Nanobody replacements against a DUF192 domain-containing protein

The target, from an unclassified Candidatus Hadarchaeia organism and possibly one domain of a longer protein, is: MRLVNLTTGKLLASEVELADTFWRRFRGLMLRGKFQQGKALLFKFPKPGRRSVHMWFVRFSIDLVYLDSSFRVVELRAQLKPWRFYRPRATVSYLIELPAGTISRVRVEVGHEISLEGKR

The starting binder, a 122-residue nanobody, is: QVQLQESGGGLVQAGGSLRLSCAVSGSISSLNILGWYRQAPGKQREFVASILSGGITEYRDSVKGRFTISRDNAKNTVYLQMNSLKPEDTAVYYCNALKAVDGHVGDTDLYWGQGTQVTVSS

Predicted starting complex, target first:
């Protein structure tokens, strides 16, 4: 599975893990040793809401891309460091967690449309 | 409502030891993550040590091997044993706790204590 920015044509991630159950969302990136460029963790929430992220026991910095129900970017947080907390202003249906620097590298902006595509 | 109260701070010579305690009001077992932060004058608050409810610990690199975090659920208390203290360890030390019902992403309650001063003289 791949995440592509349809607005810009750029690839966000080539290897996408789905956090689409309570337990997968619960653990997230905690206690992982690494989070390599080209990877993403995609959260699908059962209901729209504000979805805070805590970085306790997350051992690396990450980028956050918050999406509405139409897979459109509504909020971004770049470079969220270990042992920090982020509370978004937007109500969202999805969250993409990416290795730190991905937002800047592929120039993700609010309003961009994202696509989750088939294989790889 | 969770309340955290630190104790055990004080003045100590370089090379010495202190044990900080953090008393937790209510049940400590309902808190997913417990930890210690510190703030020196003119600096930002920084992570020192943390412990998960399952016992997994992490430390700031500069304190590894010198500091040990532990918890005693029967006493509703978190400890920070600080050995081989250095003048650069001088700071106000804060206990903190997270109640993260939904885990990594979701609603998180973050609690802080009032702090206890640790001063390490050379």
């Amino acid at each position: 599975m791949r995440l592509v920015n349809l607005t810009t044509g750029k690839l966000l991630a080539s290897e996408v893990e789905l956090a689409d159950t309570f337990w997968r969302r619960f653990r997230g990136l905690m206690l992982r040793g690494k989070f390599q460029q080209g990877k993403a963790l995609l959260f699908k929430f059962p209901k729209p809401g504000r979805r805070s992220v805590h970085m306790w026991f997350v051992r690396f910095s990450i980028d956050l891309v918050y999406l509405d129900s139409s897979f459109r970017v509504v909020e971004l947080r770049a470079q969220l460091k270990p042992w920090r907390f982020y509370r978004p202003r937007a109500t969202v249906s999805y969250l993409i967690e990416l290795p730190a620097g991905t937002i800047s590298r592929v120039r993700v902006e609010v309003g961009h449309e994202i696509s989750l595509e088939g294989k790889r | 409502q969770v309340q955290l109260q630190e104790s055990g701070g004080g003045l100590v010579q370089a090379g010495g030891s202190l044990r900080l305690s953090c008393a937790v009001s209510g049940s400590i077992s309902s808190l997913n993550i417990l930890g210690w932060y510190r703030q020196a004058p003119g600096k930002q608050r920084e992570f020192v040590a943390s412990i998960l409810s399952g016992g997994i610990t992490e430390y700031r690199d500069s304190v590894k091997g010198r500091f040990t975090i532990s918890r005693d659920n029967a006493k509703n208390t978190v400890y920070l044993q600080m050995n081989s203290l250095k003048p650069e360890d001088t700071a106000v030390y804060y206990c903190n706790a997270l109640k993260a019902v939904d885990g990594h992403v979701g609603d998180t309650d973050l609690y802080w204590g009032q702090g206890t001063q640790v001063t390490v003289s050379s």

The site is rich in aromatic side chains. It includes target Phe22, Trp23, Arg25 and Phe26 in helices, and loop residues such as Met30, Leu31, His54, Trp56, Phe57, Trp83 and Phe85. Numbering is sequential along each chain and follows no antibody scheme.

All structures and binding effects here are computed predictions, not laboratory measurements. Each candidate is made from and compared with the parent sequence, the best design so far. Replacements are always in the binder and carry forward only where stated.

The first candidate changes aspartate 102 to tyrosine and valine 105 to methionine, both in CDR3. Asp102 grazes target Phe22, Arg25 and Phe26, while Val105 packs against target Phe43, Phe45, Val53 and Leu95. Predicted binding is weaker. Tyr102 reaches target Pro46 and Arg51, but Met105 only brushes target Ser52 and Val53, and binder His104 loses a backbone hydrogen bond to target His54. The new contacts may not make up for those lost.

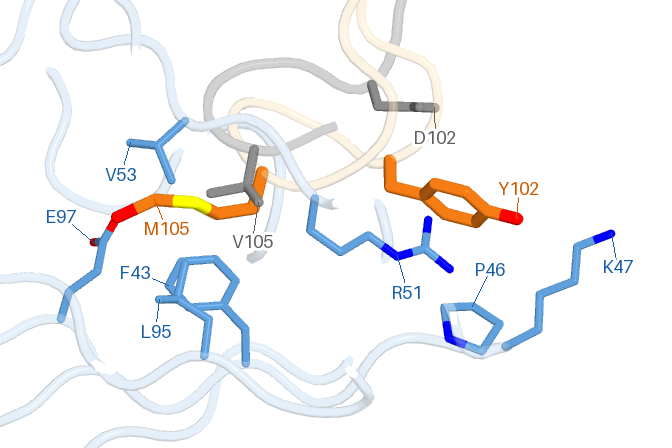
Valine 105 to methionine and aspartate 102 to tyrosine near target Phe43, Pro46, Arg51 and Val53, with old side chains gray, new ones orange and the target blue. Throughout, dashed lines are the polar contacts of just the one model drawn; the description keeps to bonds found in a majority of the models.

In CDR2, serine 50 to histidine alters a residue lying against target Phe57 and Trp83. This is a poorer predicted binder, with no reliable pose. An imidazole ring may be too bulky beside those two aromatics.

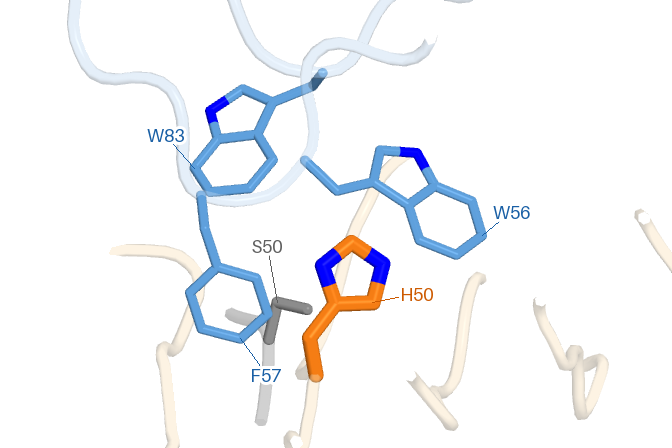
Serine 50 to histidine, with target Trp56, Phe57 and Trp83.

Threonine 57 to arginine replaces a CDR2 residue that only skims target Phe57. Predicted affinity rises, and Arg57 joins the parent sequence. The arginine makes equally little contact, so its effect is probably indirect. Binder Asn32 and Ile33 now meet target Phe26, and binder Leu52 meets target Met30, although binder Tyr37 and His104 each lose a hydrogen bond.

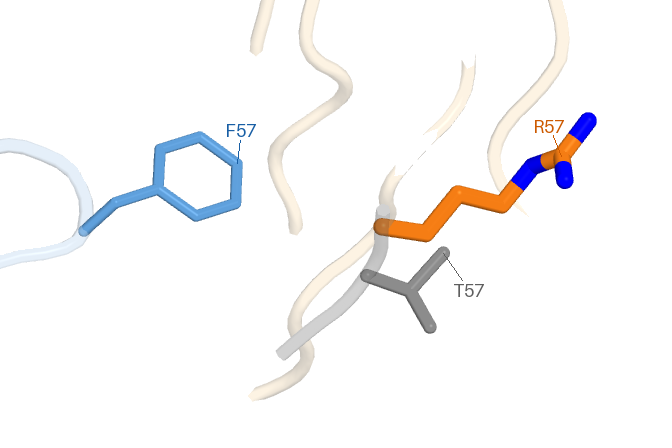
Threonine 57 to arginine beside target Phe57.

Serine 50 to asparagine comes with valine 101 to methionine in CDR3. Ser50 contacts target Phe57 and Trp83, and Val101 lightly touches target Phe22. Predicted binding is much weaker. Asn50 keeps only Phe57, Met101 adds little, and binder Tyr37 loses its hydrogen bond to the target Trp83 backbone. A larger residue at 50 may disturb that corner, though Met101 could also contribute.

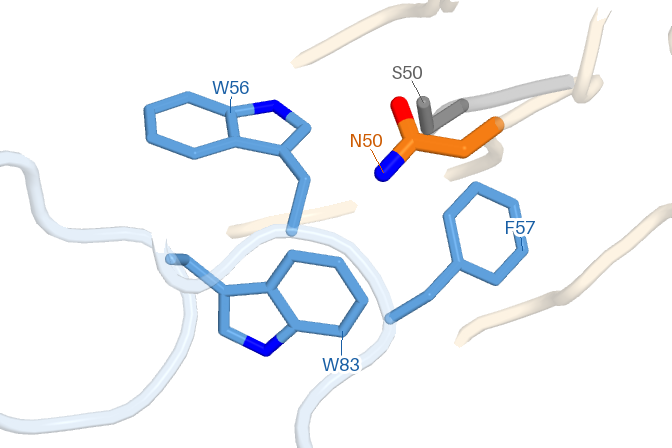
Serine 50 to asparagine, with target Trp56, Phe57 and Trp83.

The next candidate combines leucine 52 to arginine, isoleucine 56 to threonine and aspartate 107 to glutamate. In CDR2, Leu52 rests on target Met30 and Phe57, and Ile56 on target Leu31; Asp107 in CDR3 grazes target Arg51. Predicted affinity falls sharply, and the binder cannot be placed with confidence. Bringing charged and polar groups onto a hydrophobic patch is a plausible cause.

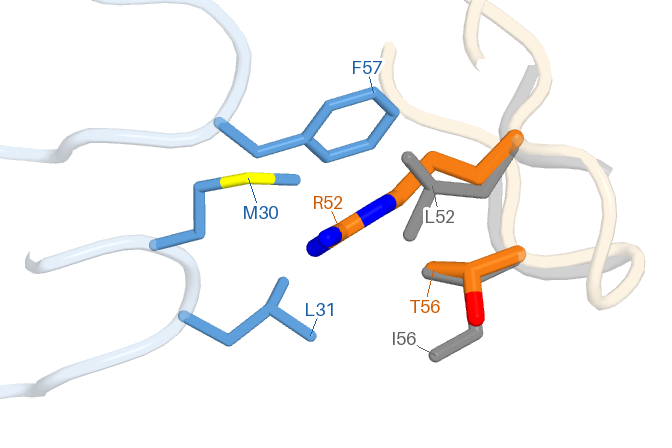
Leucine 52 to arginine and isoleucine 56 to threonine, overlaid on the parent's pose near target Met30, Leu31 and Phe57.

Leucine 52 to tyrosine is paired with leucine 110 to methionine. Leu52 covers target Met30 and Phe57, while Leu110 in CDR3 covers target Trp56 and Phe85. The result is a far poorer predicted binder. Both new residues keep those partners, but binder Asn32 and Ile33 leave target Phe26, and binder Ala100 leaves target Phe22. Altered side-chain shapes may unsettle the packing on the helical part of the site.

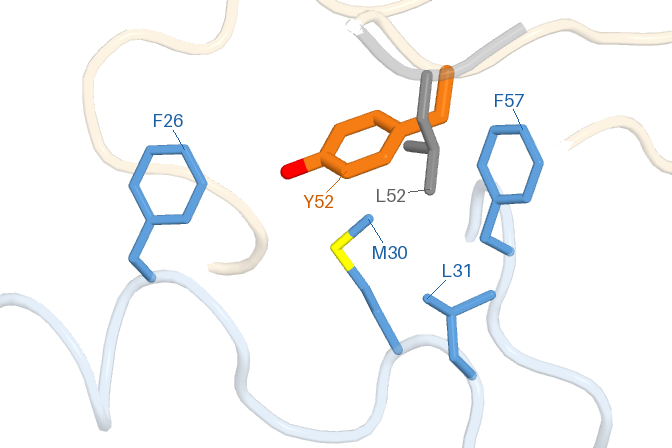
Leucine 52 to tyrosine among target Phe26, Met30, Leu31 and Phe57.

Within CDR3, leucine 98 to glutamate accompanies alanine 100 to glycine. Leu98 lies on target His54 and Trp56, and Ala100 on target Phe22, Trp23 and Phe26. Predicted binding is far weaker, and no dependable pose emerges. Burying a carboxylate is probably costly, while glycine removes a packing methyl group and may loosen the loop.

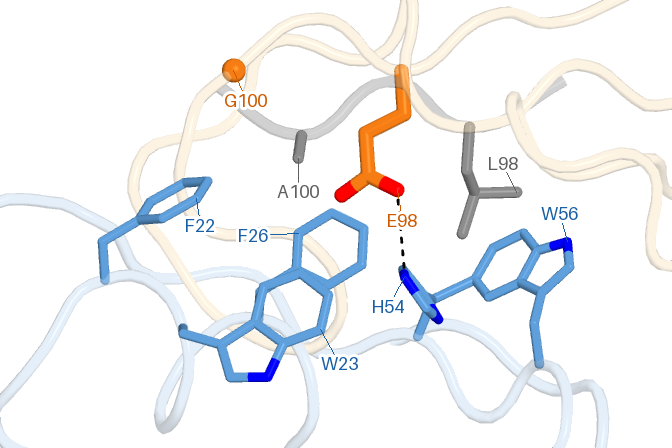
Leucine 98 to glutamate and alanine 100 to glycine, with target Phe22, Trp23, Phe26, His54 and Trp56.

Another candidate makes asparagine 32 to arginine, aspartate 102 to leucine and threonine 108 to lysine. Asn32 in CDR1 contacts target Trp23 and Phe26. Asp102 meets target Phe22 and forms a salt bridge with target Arg25, and Thr108 touches target Phe85. Predicted affinity falls steeply, leaving the pose uncertain. Removing an acid and adding positive charges may suit this arginine-bearing surface badly.

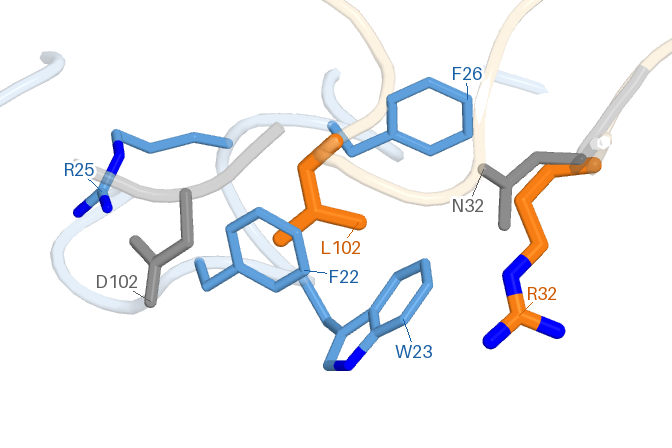
Aspartate 102 to leucine and asparagine 32 to arginine, overlaid on the parent's pose near target Phe22, Trp23, Arg25 and Phe26.

Aspartate 102 to glutamate, made alone, lengthens the acid that contacts target Phe22 and Arg25. Predicted binding is essentially unchanged, and the parent sequence stays. Glu102 only brushes target Phe22, Arg25, Phe26 and Arg51, so the salt bridge seems dispensable. Binder Tyr37 and His104 regain hydrogen bonds, perhaps offsetting packing lost elsewhere.

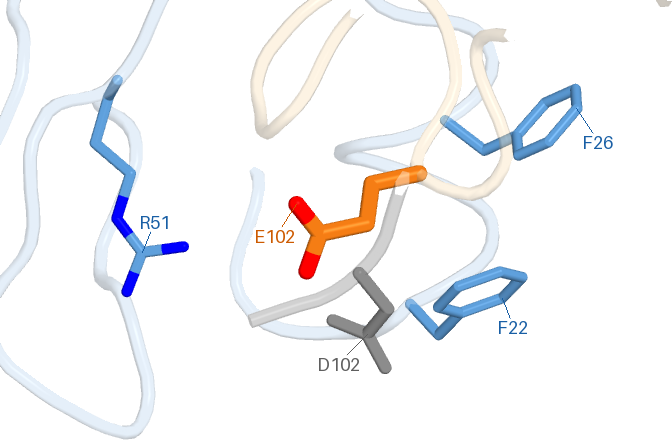
Aspartate 102 to glutamate near target Phe22, Phe26 and Arg51, with the old binder overlaid on the new pose.

Aspartate 102 to glutamate is then combined with lysine 99 to arginine. Asp102 again starts against target Phe22 and Arg25, while Lys99 in CDR3 skims target Phe26. This is a better predicted binder, and both replacements enter the parent sequence. Glu102 remains loosely engaged, and Arg99 has no consistent target partner. Since Glu102 alone is neutral, the gain appears to need Arg99. It may act through loop shape, as binder Gly103 and His104 gain backbone hydrogen bonds to target His54 and Phe26, respectively.

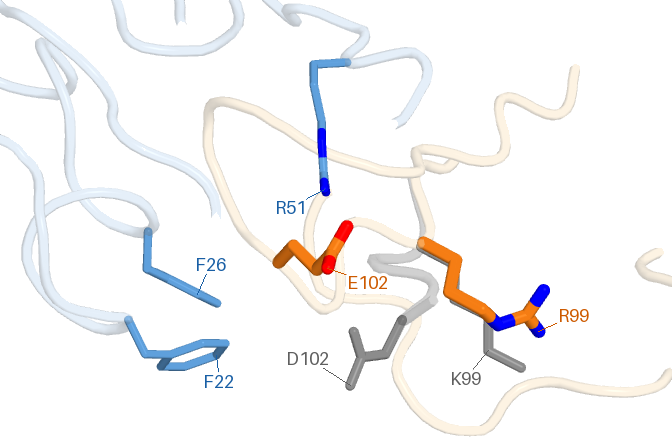
Aspartate 102 to glutamate and lysine 99 to arginine near target Phe22, Phe26 and Arg51, with the old binder overlaid on the new pose.

Glycine 103 to leucine is tested with leucine 110 to arginine. The Gly103 backbone hydrogen-bonds to target His54, and Leu110 sits on target Trp56. Predicted binding is much weaker, without a trustworthy pose. Leucine may restrict a backbone shape that glycine allows, and arginine brings charge to a hydrophobic contact.

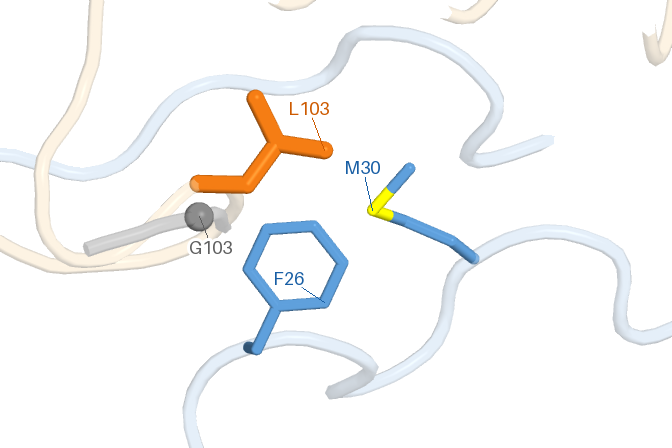
Glycine 103 to leucine beside target Phe26 and Met30.

The following candidate has isoleucine 33 to valine, leucine 52 to aspartate and glycine 106 to aspartate. Ile33 in CDR1 packs against target Trp56 and Phe57, and Leu52 against target Leu31 and Phe57. Gly106 makes a backbone hydrogen bond with target Ser52. Predicted affinity falls a long way, and the model finds no convincing placement. Reduced hydrophobic cover around target Phe57, or acids at close contacts, could explain it.

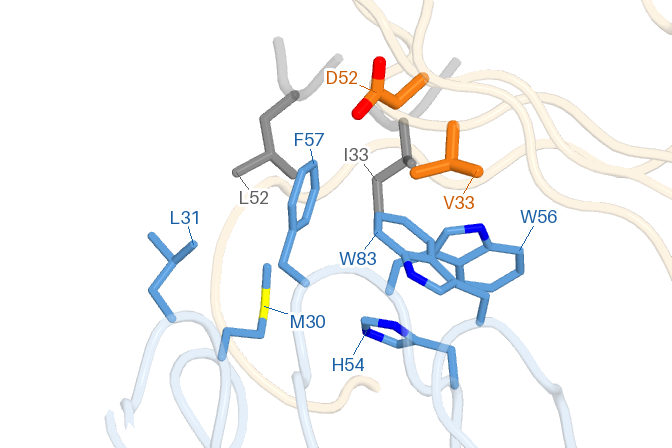
Isoleucine 33 to valine and leucine 52 to aspartate, with target Leu31, Trp56 and Phe57.

Leucine 110 to arginine, now by itself, tests the contact with target Trp56. It gives a much poorer predicted binder. Arg110 leaves Trp56 for target Phe85, and a new hydrogen bond from binder Asn96 to Trp56 does not compensate. This replacement alone is costly, probably because leucine fits against the indole ring better.

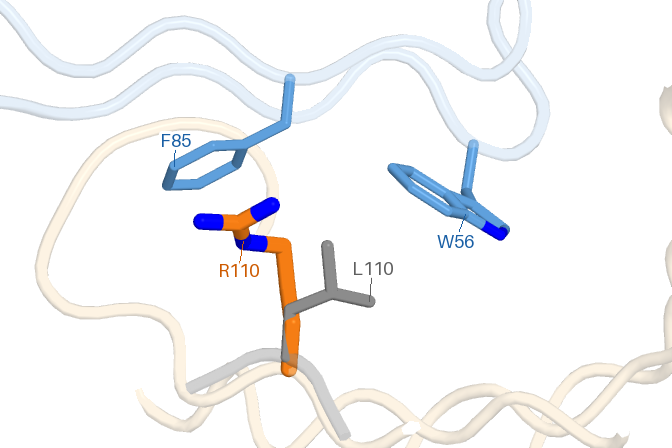
Leucine 110 to arginine, with target Trp56 and Phe85.

Leucine 52 to isoleucine and leucine 110 to phenylalanine keep both positions hydrophobic. Leu52 contacts target Leu31 and Phe57, and Leu110 contacts target Trp56. Predicted binding is far weaker. Ile52 loses Leu31, Phe110 spans Trp56 and target Phe85, and binder Tyr37 loses its bond to the target Trp83 backbone. Shape seems to matter as well as hydrophobicity at one or both positions.

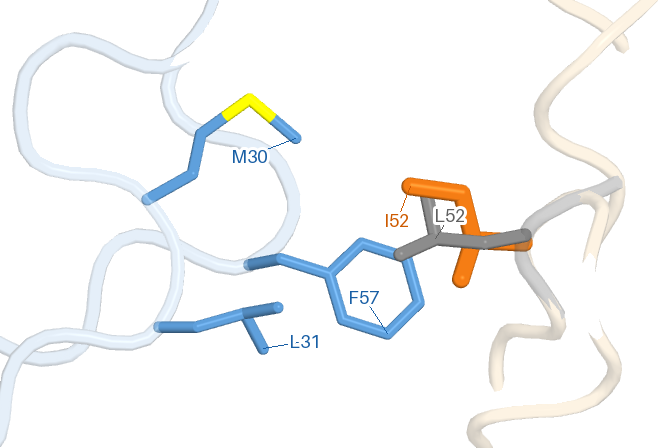
Leucine 52 to isoleucine, with target Met30, Leu31 and Phe57.

Serine 50 to glycine, isoleucine 51 to leucine and leucine 98 to isoleucine come together. Ser50 meets target Phe57 and Trp83, Ile51 grazes Phe57, and Leu98 meets target His54 and Trp56. Predicted affinity falls markedly. Leu51 and Ile98 keep their partners, but Gly50 loses Trp83 and scarcely reaches Phe57. Serine may be just the size for this space, though the other replacements could share the cost.

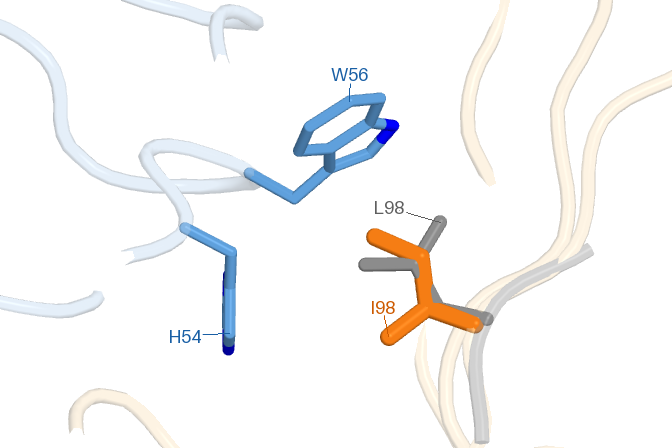
Leucine 98 to isoleucine beside target His54 and Trp56.

In CDR2, isoleucine 51 to valine accompanies glutamate 58 to arginine. Ile51 skims target Phe57, while Glu58 lies along target Phe57 and Trp83 and forms a salt bridge with target Arg59. Predicted binding holds about level, so the parent sequence is retained. Val51 stays peripheral, and Arg58 keeps both aromatic contacts despite a like charge near Arg59. Packing at 58 may matter more than charge.

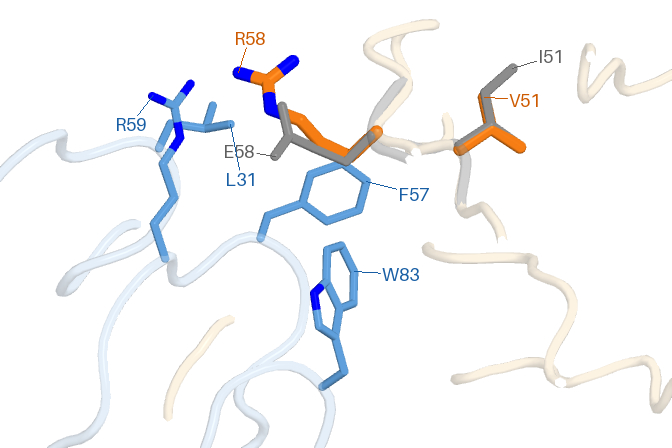
Glutamate 58 to arginine and isoleucine 51 to valine, with target Phe57, Arg59 and Trp83.

A further candidate brings glycine 54 to serine, valine 105 to arginine and threonine 108 to phenylalanine. Gly54 in CDR2 has no regular target contact. Val105 packs among target Phe43, Phe45, Arg51, Val53 and Leu95, and Thr108 touches target Phe85. Predicted binding is stronger, and all three pass into the parent sequence. The pose shifts, with Phe108 settling against target Phe26, Ser52, Val53 and His54. Ser54 stays uninvolved, and Arg105 leaves the valine's pocket to lie near the like charge of target Arg87. The new ring's packing, with renewed CDR1 contact on Phe26, may outweigh that loss, but no replacement is tested separately.

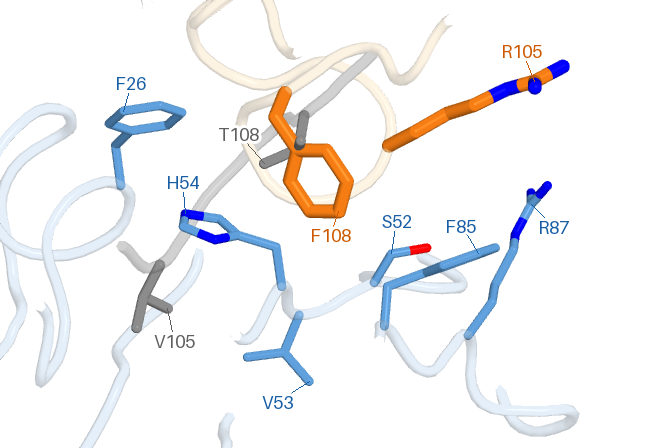
Valine 105 to arginine and threonine 108 to phenylalanine near target Phe26, Val53, His54 and Arg87, with the old binder overlaid on the new pose.

Isoleucine 33 to tyrosine is paired with leucine 110 to phenylalanine. Ile33 contacts target Phe26, Trp56 and Phe57, and Leu110 contacts target Trp56 and Phe85. This is a far poorer predicted binder. Tyr33 hydrogen-bonds to Trp56 and reaches target Trp83 but gives up Phe26. Phe110 loses Phe85, and binder Leu98 comes away from Trp56. The added rings may crowd that tryptophan.

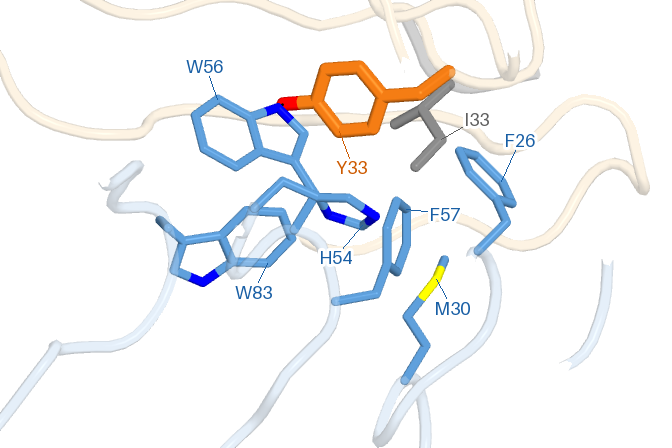
Isoleucine 33 to tyrosine among target Phe26, Trp56, Phe57 and Trp83.

The best design carries Ser54, Arg57, Arg99, Glu102, Arg105 and Phe108. It has a confidently modelled interface and is a far better predicted binder than the start. Its sequence is: QVQLQESGGGLVQAGGSLRLSCAVSGSISSLNILGWYRQAPGKQREFVASILSSGIREYRDSVKGRFTISRDNAKNTVYLQMNSLKPEDTAVYYCNALRAVEGHRGDFDLYWGQGTQVTVSS

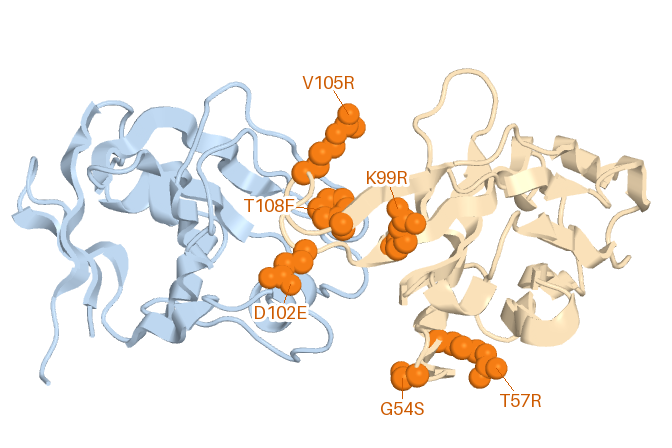
The final complex, with the target pale blue, the binder pale orange and side chains that differ from the start as orange spheres.

For this target, the predictions favor closely fitted aliphatic side chains on its aromatic residues. Binder Ile33, Leu98 and Leu110 surround target Trp56, with Tyr37 supplying a hydrogen bond, and binder Leu52 and Ile56 cover the patch of target Met30, Leu31 and Phe57. Small residues are favored at binder Ser50, beside target Trp83, and Ala100, against the helical aromatics. Binder Phe108 spans target Phe26 and His54 in the best pose, where binder Asp107 pairs with target Arg25.

Individual salt bridges at binder positions 58 and 102 appear optional, while arginines at 57 and 99 seem to help indirectly. The predictions argue against arginine at 110 and histidine at 50. Less certainly, since these were tried in combination, they disfavor charge at 52 or 98, rings at 33 or 110, and even conservative substitutes for Leu52.